Client: This site on the toxin CcdB mixes arginines and a lysine with glutamates, small nonpolar patches and exposed loop backbone. A nanobody has to accommodate both kinds of charge and compensate polar groups for the water they lose.

The target sequence is: MIRQYDVFNNPGASTRAKVPYVVVLQSHLFEALPTVVIAPLMRLEQSARASKVLVEVEFAGEGLVVNAAFLSHIEHRELGRSRGSLAAYEDDIRRAIDRLFTGF

The starting nanobody is: QVQLQESGGGLVQAGGSLRLSCAASGTIVSTNYMGWYRQAPGKQREWVAGIDTDGLKTYADFVKGRFTISRDNAKNTVFLQMNSLKPEDTAVYYCNRKDESPDDEDDPWGKGTQVTVSS

Here is the predicted structure of the unmutated complex.
């Protein structure tokens, strides 16, 4: 079962070096849909920080950035095994998404 | 039991070079993505470079051609050649693998090797 804020390896080979993971943002209450909404966990960049739609996190001992402005969708079957959860960052991620859509 | 040991760090002046080594047991280096990471005091550990199972090398933007990752599969060792070192490269450097196999546990981080770049 896929849960909101579950983290998976990035299934896209071409972006995997700079985007090692993706995080599920869609509630499991919508599991009947064939796809799930995700955001990338991007490798840190020295010059790219402190944006209202970027959330700095720690995952698997590595500092990463959830980019809420790069939302996409993926079919459930393309996600592999869950590698963990960013549920501890729920408030920060929700605020970033709110800012993206409302400007506040 | 998997063991990864970093070595090759030291004190060097800005503009200098160091070569880091990551020795592993078994066939870990040839069968896994291997990465170098670094952590400066008070900062999160950040990715520096990686080499995948096909030998594709990738680097963080701050590297800007100064570092080269490589591996020797016969010796089960990964290297990081660091040239044109800057004081901001001062950190403890770690190697680790990212195993995409569904049943493997994440390896713990090692002690790392200290790199100190004086101005």
């Amino acid at each position: 079962m896929i849960r909101q804020y579950d983290v998976f390896n990035n299934p896209g080979a071409s972006t995997r070096a700079k985007v090692p993971y993706v995080v599920v943002l869609q509630s499991h209450l919508f599991e009947a849909l064939p796809t799930v909404v995700i955001a990338p966990l991007m490798r840190l960049e020295q010059s790219a920080r402190a944006s209202k739609v970027l959330v700095e996190v720690e995952f698997a001992g590595e500092g990463l950035v959830v980019n809420a402005a790069f939302l996409s969708h993926i079919e459930h079957r393309e996600l592999g095994r869950s590698r963990g959860s960013l549920a501890a960052y729920e408030d920060d991620i929700r605020r970033a998404i709110d800012r993206l859509f409302t400007g506040f | 039991q998997v063991q990864l040991q970093e070595s090759g760090g030291g004190l060097v002046q800005a503009g200098g070079s160091l070569r880091l080594s990551c020795a592993a047991s078994g066939t870990i280096v040839s069968t896994n993505y291997m990465g170098w990471y670094r952590q400066a005091p008070g900062k999160q550990r950040e990715w520096v470079a990686g080499i995948d199972t096909d030998g594709l090398k990738t680097y963080a933007d701050f590297v800007k051609g100064r570092f080269t990752i490589s591996r020797d599969n016969a010796k089960n060792t990964v290297f990081l050649q660091m040239n044109s070192l800057k004081p901001e490269d001062t950190a403890v450097y770690y190697c680790n693998r990212k195993d995409e196999s569904p049943d493997d546990e994440d390896d713990p981080w090692g002690k790392g090797t200290q790199v100190t770049v004086s101005s």

How do they meet?

Consultant: All structures and binding changes here come from a computational model judging predicted interfaces, not from measurement. Numbering is sequential along each chain, with no antibody scheme.

In the binder's framework, Y37, Q44, R45 and W109 meet the target's G61 to G63 stretch, W47 lies against target K18 and R43, and D61 forms a salt bridge with K18. Binder T58, in CDR2, touches target A17, while the acidic CDR3 faces target N9, R16, R81 and R83. Each candidate is compared with the parent, the best design so far.

Client: What happens with E100H and S101W in CDR3?

Consultant: The pair is computed to be strongly unfavorable. In the parent, E100 forms a salt bridge with target R16, and both positions hydrogen-bond to target R83 through their backbones. The candidate has no reliable pose, so lost charge and added bulk are only plausible causes.

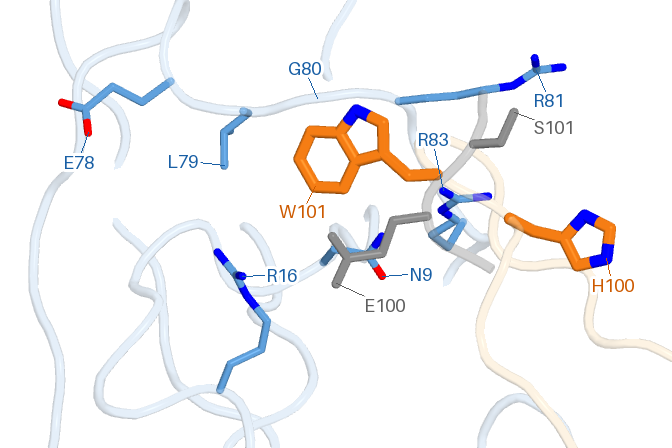
E100H and S101W are overlaid on the parent's pose, with old side chains gray, new ones orange and target residues, including N9, R16 and R83, blue. In every panel, a dashed line is a polar contact in that particular model; the text follows the consensus of the predictions, so the two can differ.

Client: And E100Y with D106E?

Consultant: This too is computed to be strongly unfavorable, and its placement is uncertain. Binder D106 only grazes target A60 and stays acidic, so I suspect the loss of E100's salt bridge more.

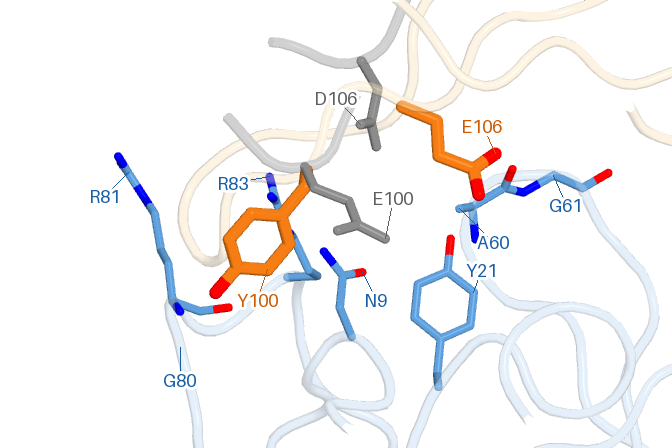
E100Y and D106E are laid onto the parent's pose near target N9, A60 and R83.

Client: What about K98Y and D106K, also in CDR3?

Consultant: They are computed to be unfavorable. Position 98 loses its faint contact with target Y21, although K106 settles against target A60. Lysine replacing aspartate may suit this arginine-rich surface poorly.

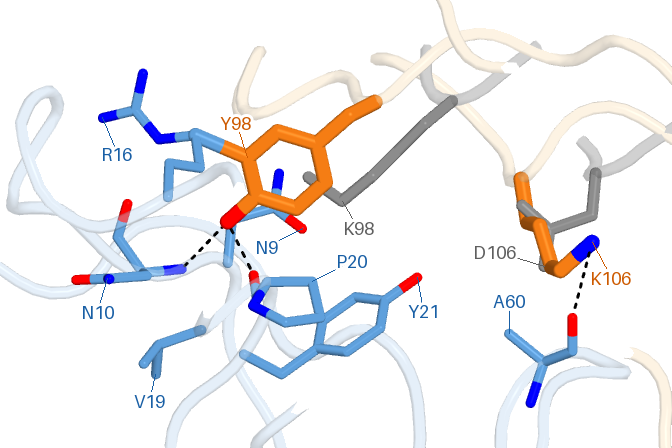
K98Y and D106K appear with target R16, Y21 and A60.

Client: Suppose K98L comes with D104Y.

Consultant: The result is computed to be very unfavorable. The original side chains just brush target Y21 and R83, and no dependable pose emerges, so the contacts leave this loss unexplained.

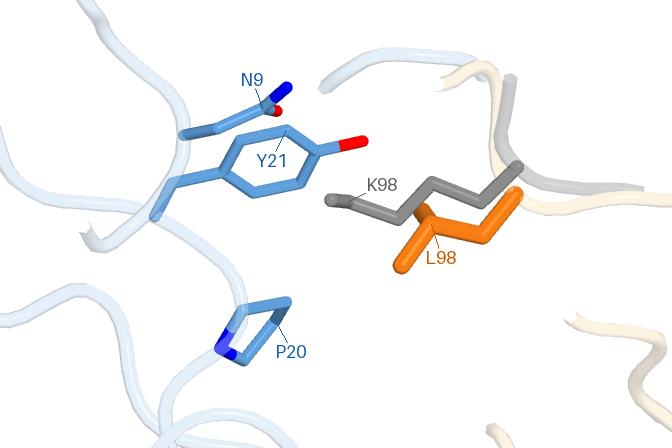
K98L is overlaid on the parent's pose beside target N9, P20 and Y21.

Client: How does Y33F in CDR1 fare with E100K?

Consultant: That combination is computed to be strongly unfavorable, with no trustworthy pose. Y33F removes a hydroxyl near target R43, while E100K puts a positive charge where an acid pairs with target R16. Repulsion is a reasonable guess.

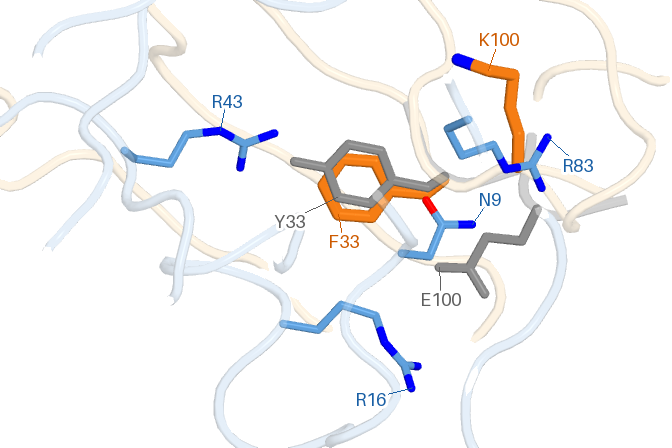
Y33F and E100K are laid onto the parent's pose near target R16 and R43.

Client: What do K98R and D99N do?

Consultant: Together they are computed to be roughly neutral, so the parent stays. R98 hydrogen-bonds to the backbone of target P20 but approaches the like charge of target R16. Position 99 switches its backbone hydrogen bond from target R83 to N9. Gains and costs may cancel.

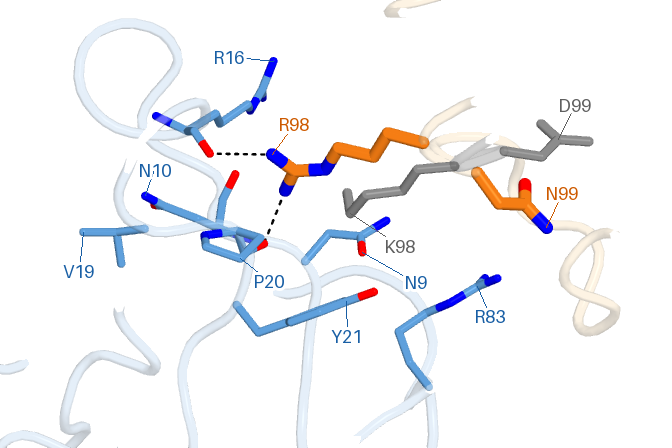
K98R and D99N appear with target N9, R16, P20 and R83.

Client: And T58V with E100W?

Consultant: It is computed to be heavily unfavorable and cannot be placed confidently. Valine removes a hydroxyl beside target A17, and tryptophan removes the acid facing target R16. Four poor candidates now share the loss of E100, which implicates it without isolating it.

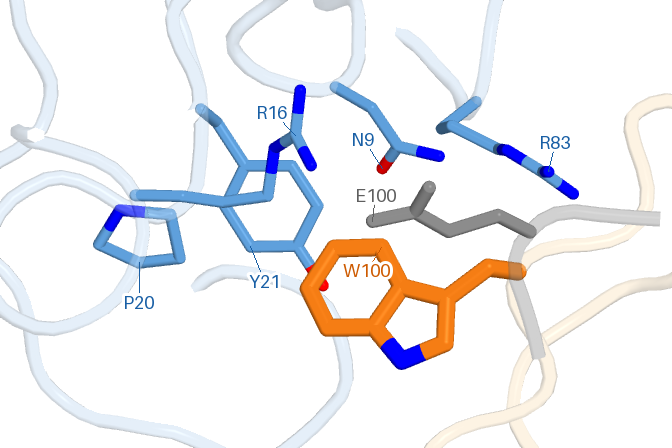
E100W is overlaid on the parent's pose near target N9, R16 and R83.

Client: What if K98R is paired with D106Y?

Consultant: This is computed to be favorable, and both changes enter the parent. Where aspartate hardly reaches target A60, Y106 rests against F59, A60 and R83. Binder R98 hydrogen-bonds to the backbone of target R16, though it nears the positive R43. A ring can cover both nonpolar surface and arginine's flat face, so I infer that tyrosine contributes, especially as the earlier K98R pairing is neutral.

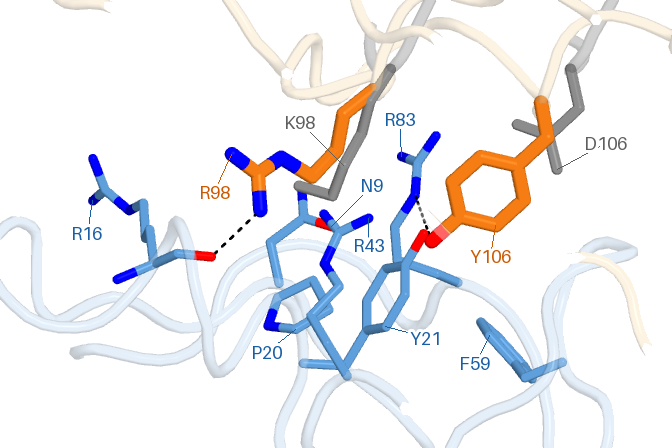
K98R and D106Y appear with target R16, R43, F59 and R83.

Client: From there, what about T58Y and E100S?

Consultant: They are computed to be unfavorable. Y58 keeps the contact with target A17, and binder Y59 gains a backbone hydrogen bond to target K18. Serine loses E100's now faint contacts with target N9 and R16. Longer-range attraction from the acid might matter, since the contacts explain little.

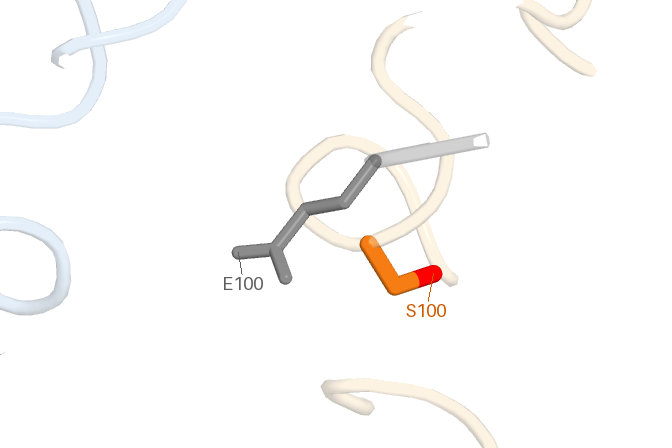
E100S is shown with the old binder laid onto the new pose and no target residue close enough to draw.

Client: How about D99N with D107G in CDR3?

Consultant: This candidate is computed to be strongly unfavorable and lacks a reliable pose. In this parent, D99 forms a salt bridge with target R83, which asparagine cannot retain. Binder D107 has no stable contact, but glycine there could loosen the loop.

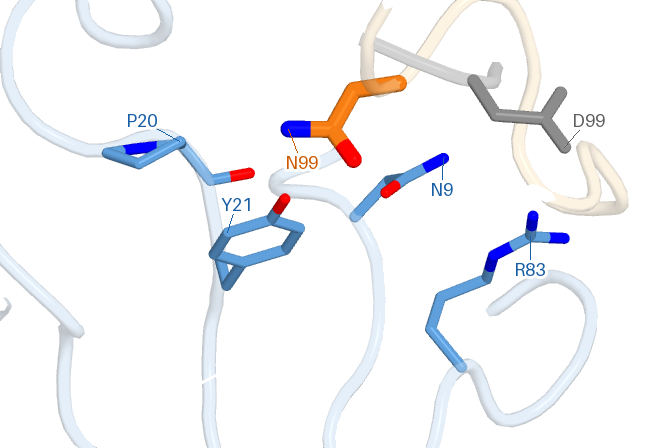
D99N is laid onto the parent's pose beside target N9 and R83.

Client: And T58F with D103W?

Consultant: Again the effect is computed to be very unfavorable. Binder T58 touches target A17, and D103 skims target R81. Two large rings might crowd the interface, but there is no dependable pose to confirm that.

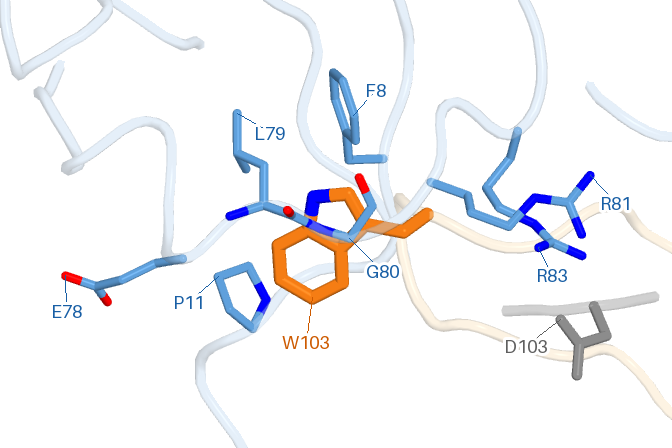
D103W is overlaid on the parent's pose near target G80, R81 and R83.

Client: What comes of E105D and Y106E?

Consultant: These CDR3 changes are computed to be unfavorable. Position 105 merely trades a light touch on target R83 for one on R81. E106 keeps target A60 but loses F59 and R83, suggesting that the ring's coverage is worth more than another acid.

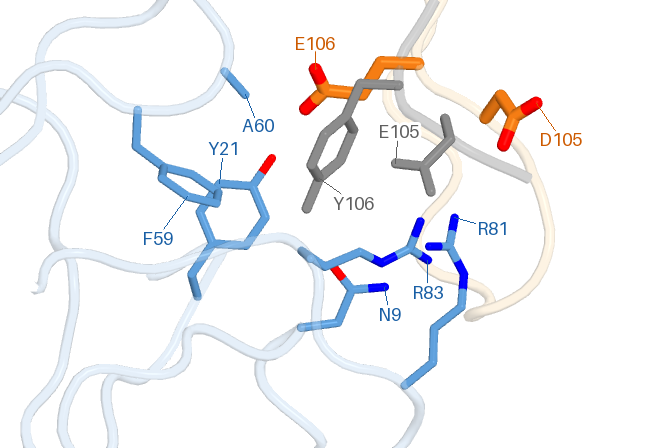
E105D and Y106E appear with target F59, A60, R81 and R83.

Client: What about K57I in CDR2 with P102E in CDR3?

Consultant: The pair is computed to be favorable and becomes the parent. Proline lies against target R81 and bonds to it through the backbone. E102 hydrogen-bonds to target N9 and the backbone of R81, so its flexible polar side chain plausibly helps. Position 57 makes no lasting contact either way, but nearby Y59 gains a backbone bond to target K18, while binder S101 loses its bond to target R83.

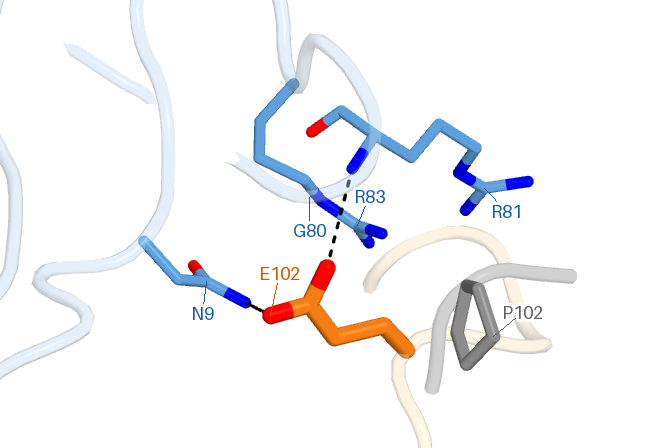
P102E appears with target N9, G80, R81 and R83.

Client: How do E102L and D104Q compare?

Consultant: They are computed to be unfavorable. Leucine fits against target N9 and G80 but cannot supply glutamate's side-chain hydrogen bonding. Q104 retains the backbone bond to target R83. Removing two acids beside arginines probably costs attraction too.

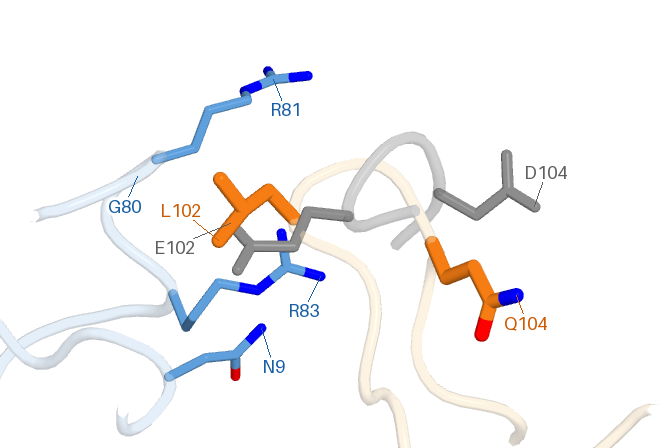
E102L and D104Q are shown beside target N9, G80 and R83.

Client: And R98N with E102R?

Consultant: That is also computed to be unfavorable. Position 98 stays marginal, while R102 gives up the bonds to target N9 and R81, and binder Y106 loses its hold on target R83. A positive side chain may be unwelcome among these arginines.

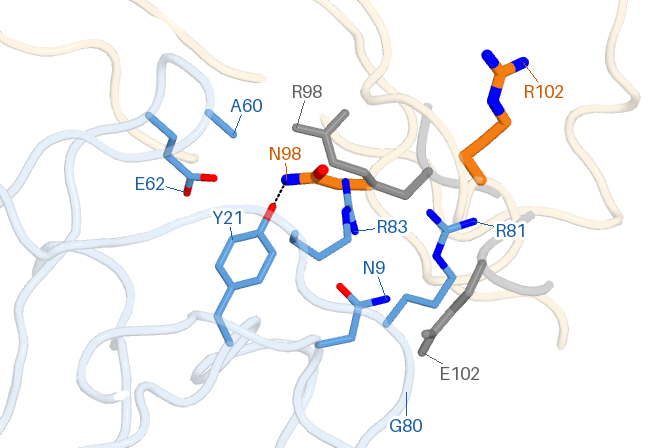
R98N and E102R appear with target N9, Y21, R81 and R83.

Client: What happens with R98T and Y106V?

Consultant: The outcome is computed to be strongly unfavorable. The parent's Y106 hydrogen-bonds to target N9 and R83 and lies against Y21, A60 and R83, whereas neither new residue keeps a stable contact. Since binder R98 makes only glancing contacts, the missing ring and hydroxyl are the likelier cause.

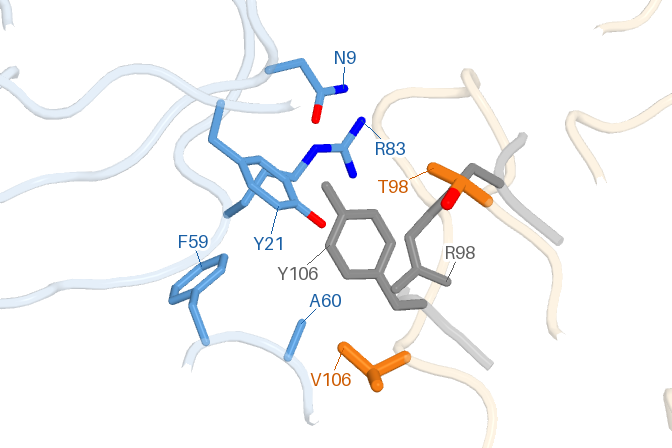
R98T and Y106V are shown near target N9, Y21, A60 and R83.

Client: Suppose E102V comes with D104F.

Consultant: This is computed to be unfavorable. Valine loses the bonds to target N9 and R81, and F104 loses the backbone bond to target R83. Nonpolar side chains seem a poor match for this polar patch.

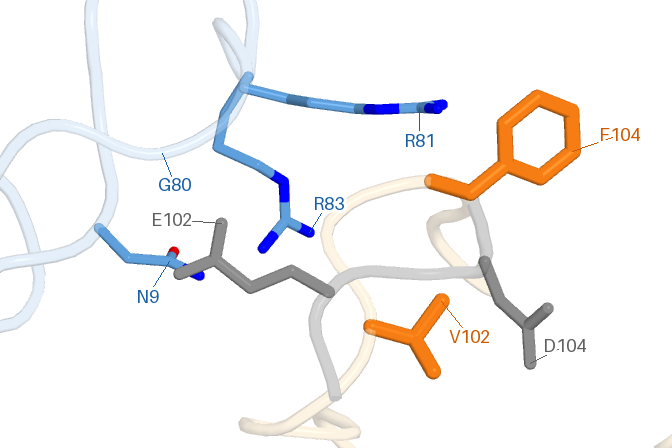
E102V and D104F appear with target N9, R81 and R83.

Client: What about L56I in CDR2 with D99S?

Consultant: Together they are computed to be favorable, and both carry forward. Neither position holds the target before or after. Elsewhere, binder E102 and E105 gain salt bridges with target R83 and R81 respectively, while hydrogen bonds from E102 to the R81 backbone and from binder Y106 to R83 disappear. The loop may settle differently, but neither change can be credited alone.

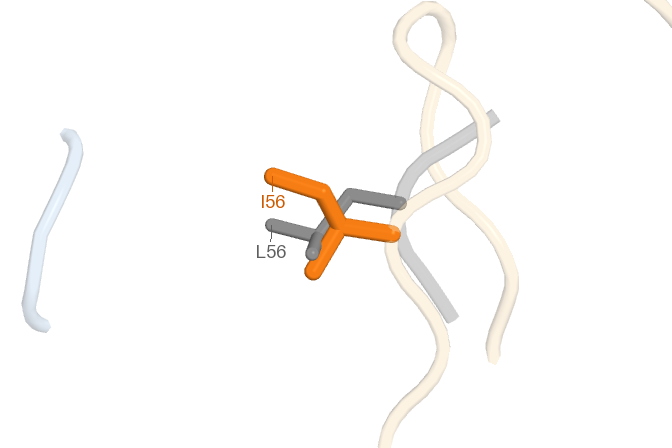
L56I is shown with no target residue close enough to draw.

Client: And E102P with Y106D?

Consultant: Restoring these starting residues is computed to be strongly unfavorable. Proline loses the salt bridge with target R83, aspartate loses the close fit against target Y21, A60 and R83, and both lose hydrogen bonds to target N9. That supports the importance of the two positions together.

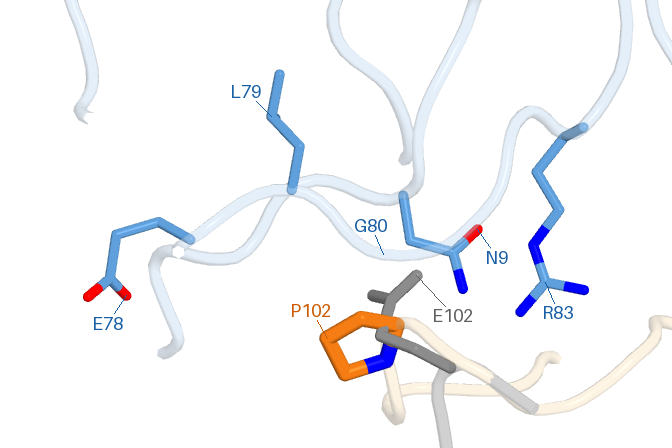
E102P is shown near target N9, G80 and R83, with the old binder laid onto the new pose.

Client: Which design comes out best overall?

Consultant: The one carrying L56I, K57I, K98R, D99S, P102E and D106Y. It is predicted to bind far better than the start, with a confidently modelled interface.

Its sequence is: QVQLQESGGGLVQAGGSLRLSCAASGTIVSTNYMGWYRQAPGKQREWVAGIDTDGIITYADFVKGRFTISRDNAKNTVFLQMNSLKPEDTAVYYCNRRSESEDDEYDPWGKGTQVTVSS

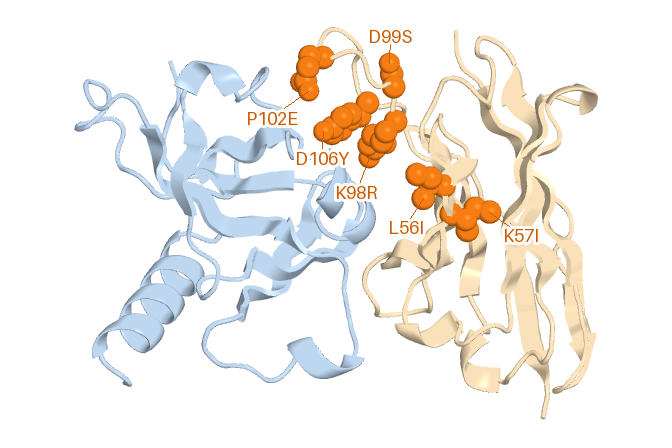
The final complex shows the target in pale blue and the binder in pale orange, with changed side chains as orange spheres.

Client: So what does this target want from a binder?

Consultant: The predictions favor an acidic CDR3 with an aromatic anchor. Glutamates at binder positions 102 and 105 pair with target R83 and R81, and the backbone of D104 also bonds to R83. Tyrosine at 106 covers target Y21, A60 and R83 and joins E102 in hydrogen-bonding to target N9. Binder R98 bonds to target Y21, though its contacts vary between designs.

The unchanged framework supplies much of the rest: Y37, Q44, R45 and W109 along target A60 to G63, W47 against target K18 and R43, and the acids E46 and D61 paired with target R49 and K18.

The predictions argue against nonpolar or positive residues at 102, small or charged replacements for Y106, and replacing E100, particularly with a ring or lysine. Because every candidate changes two positions, these preferences remain inferences.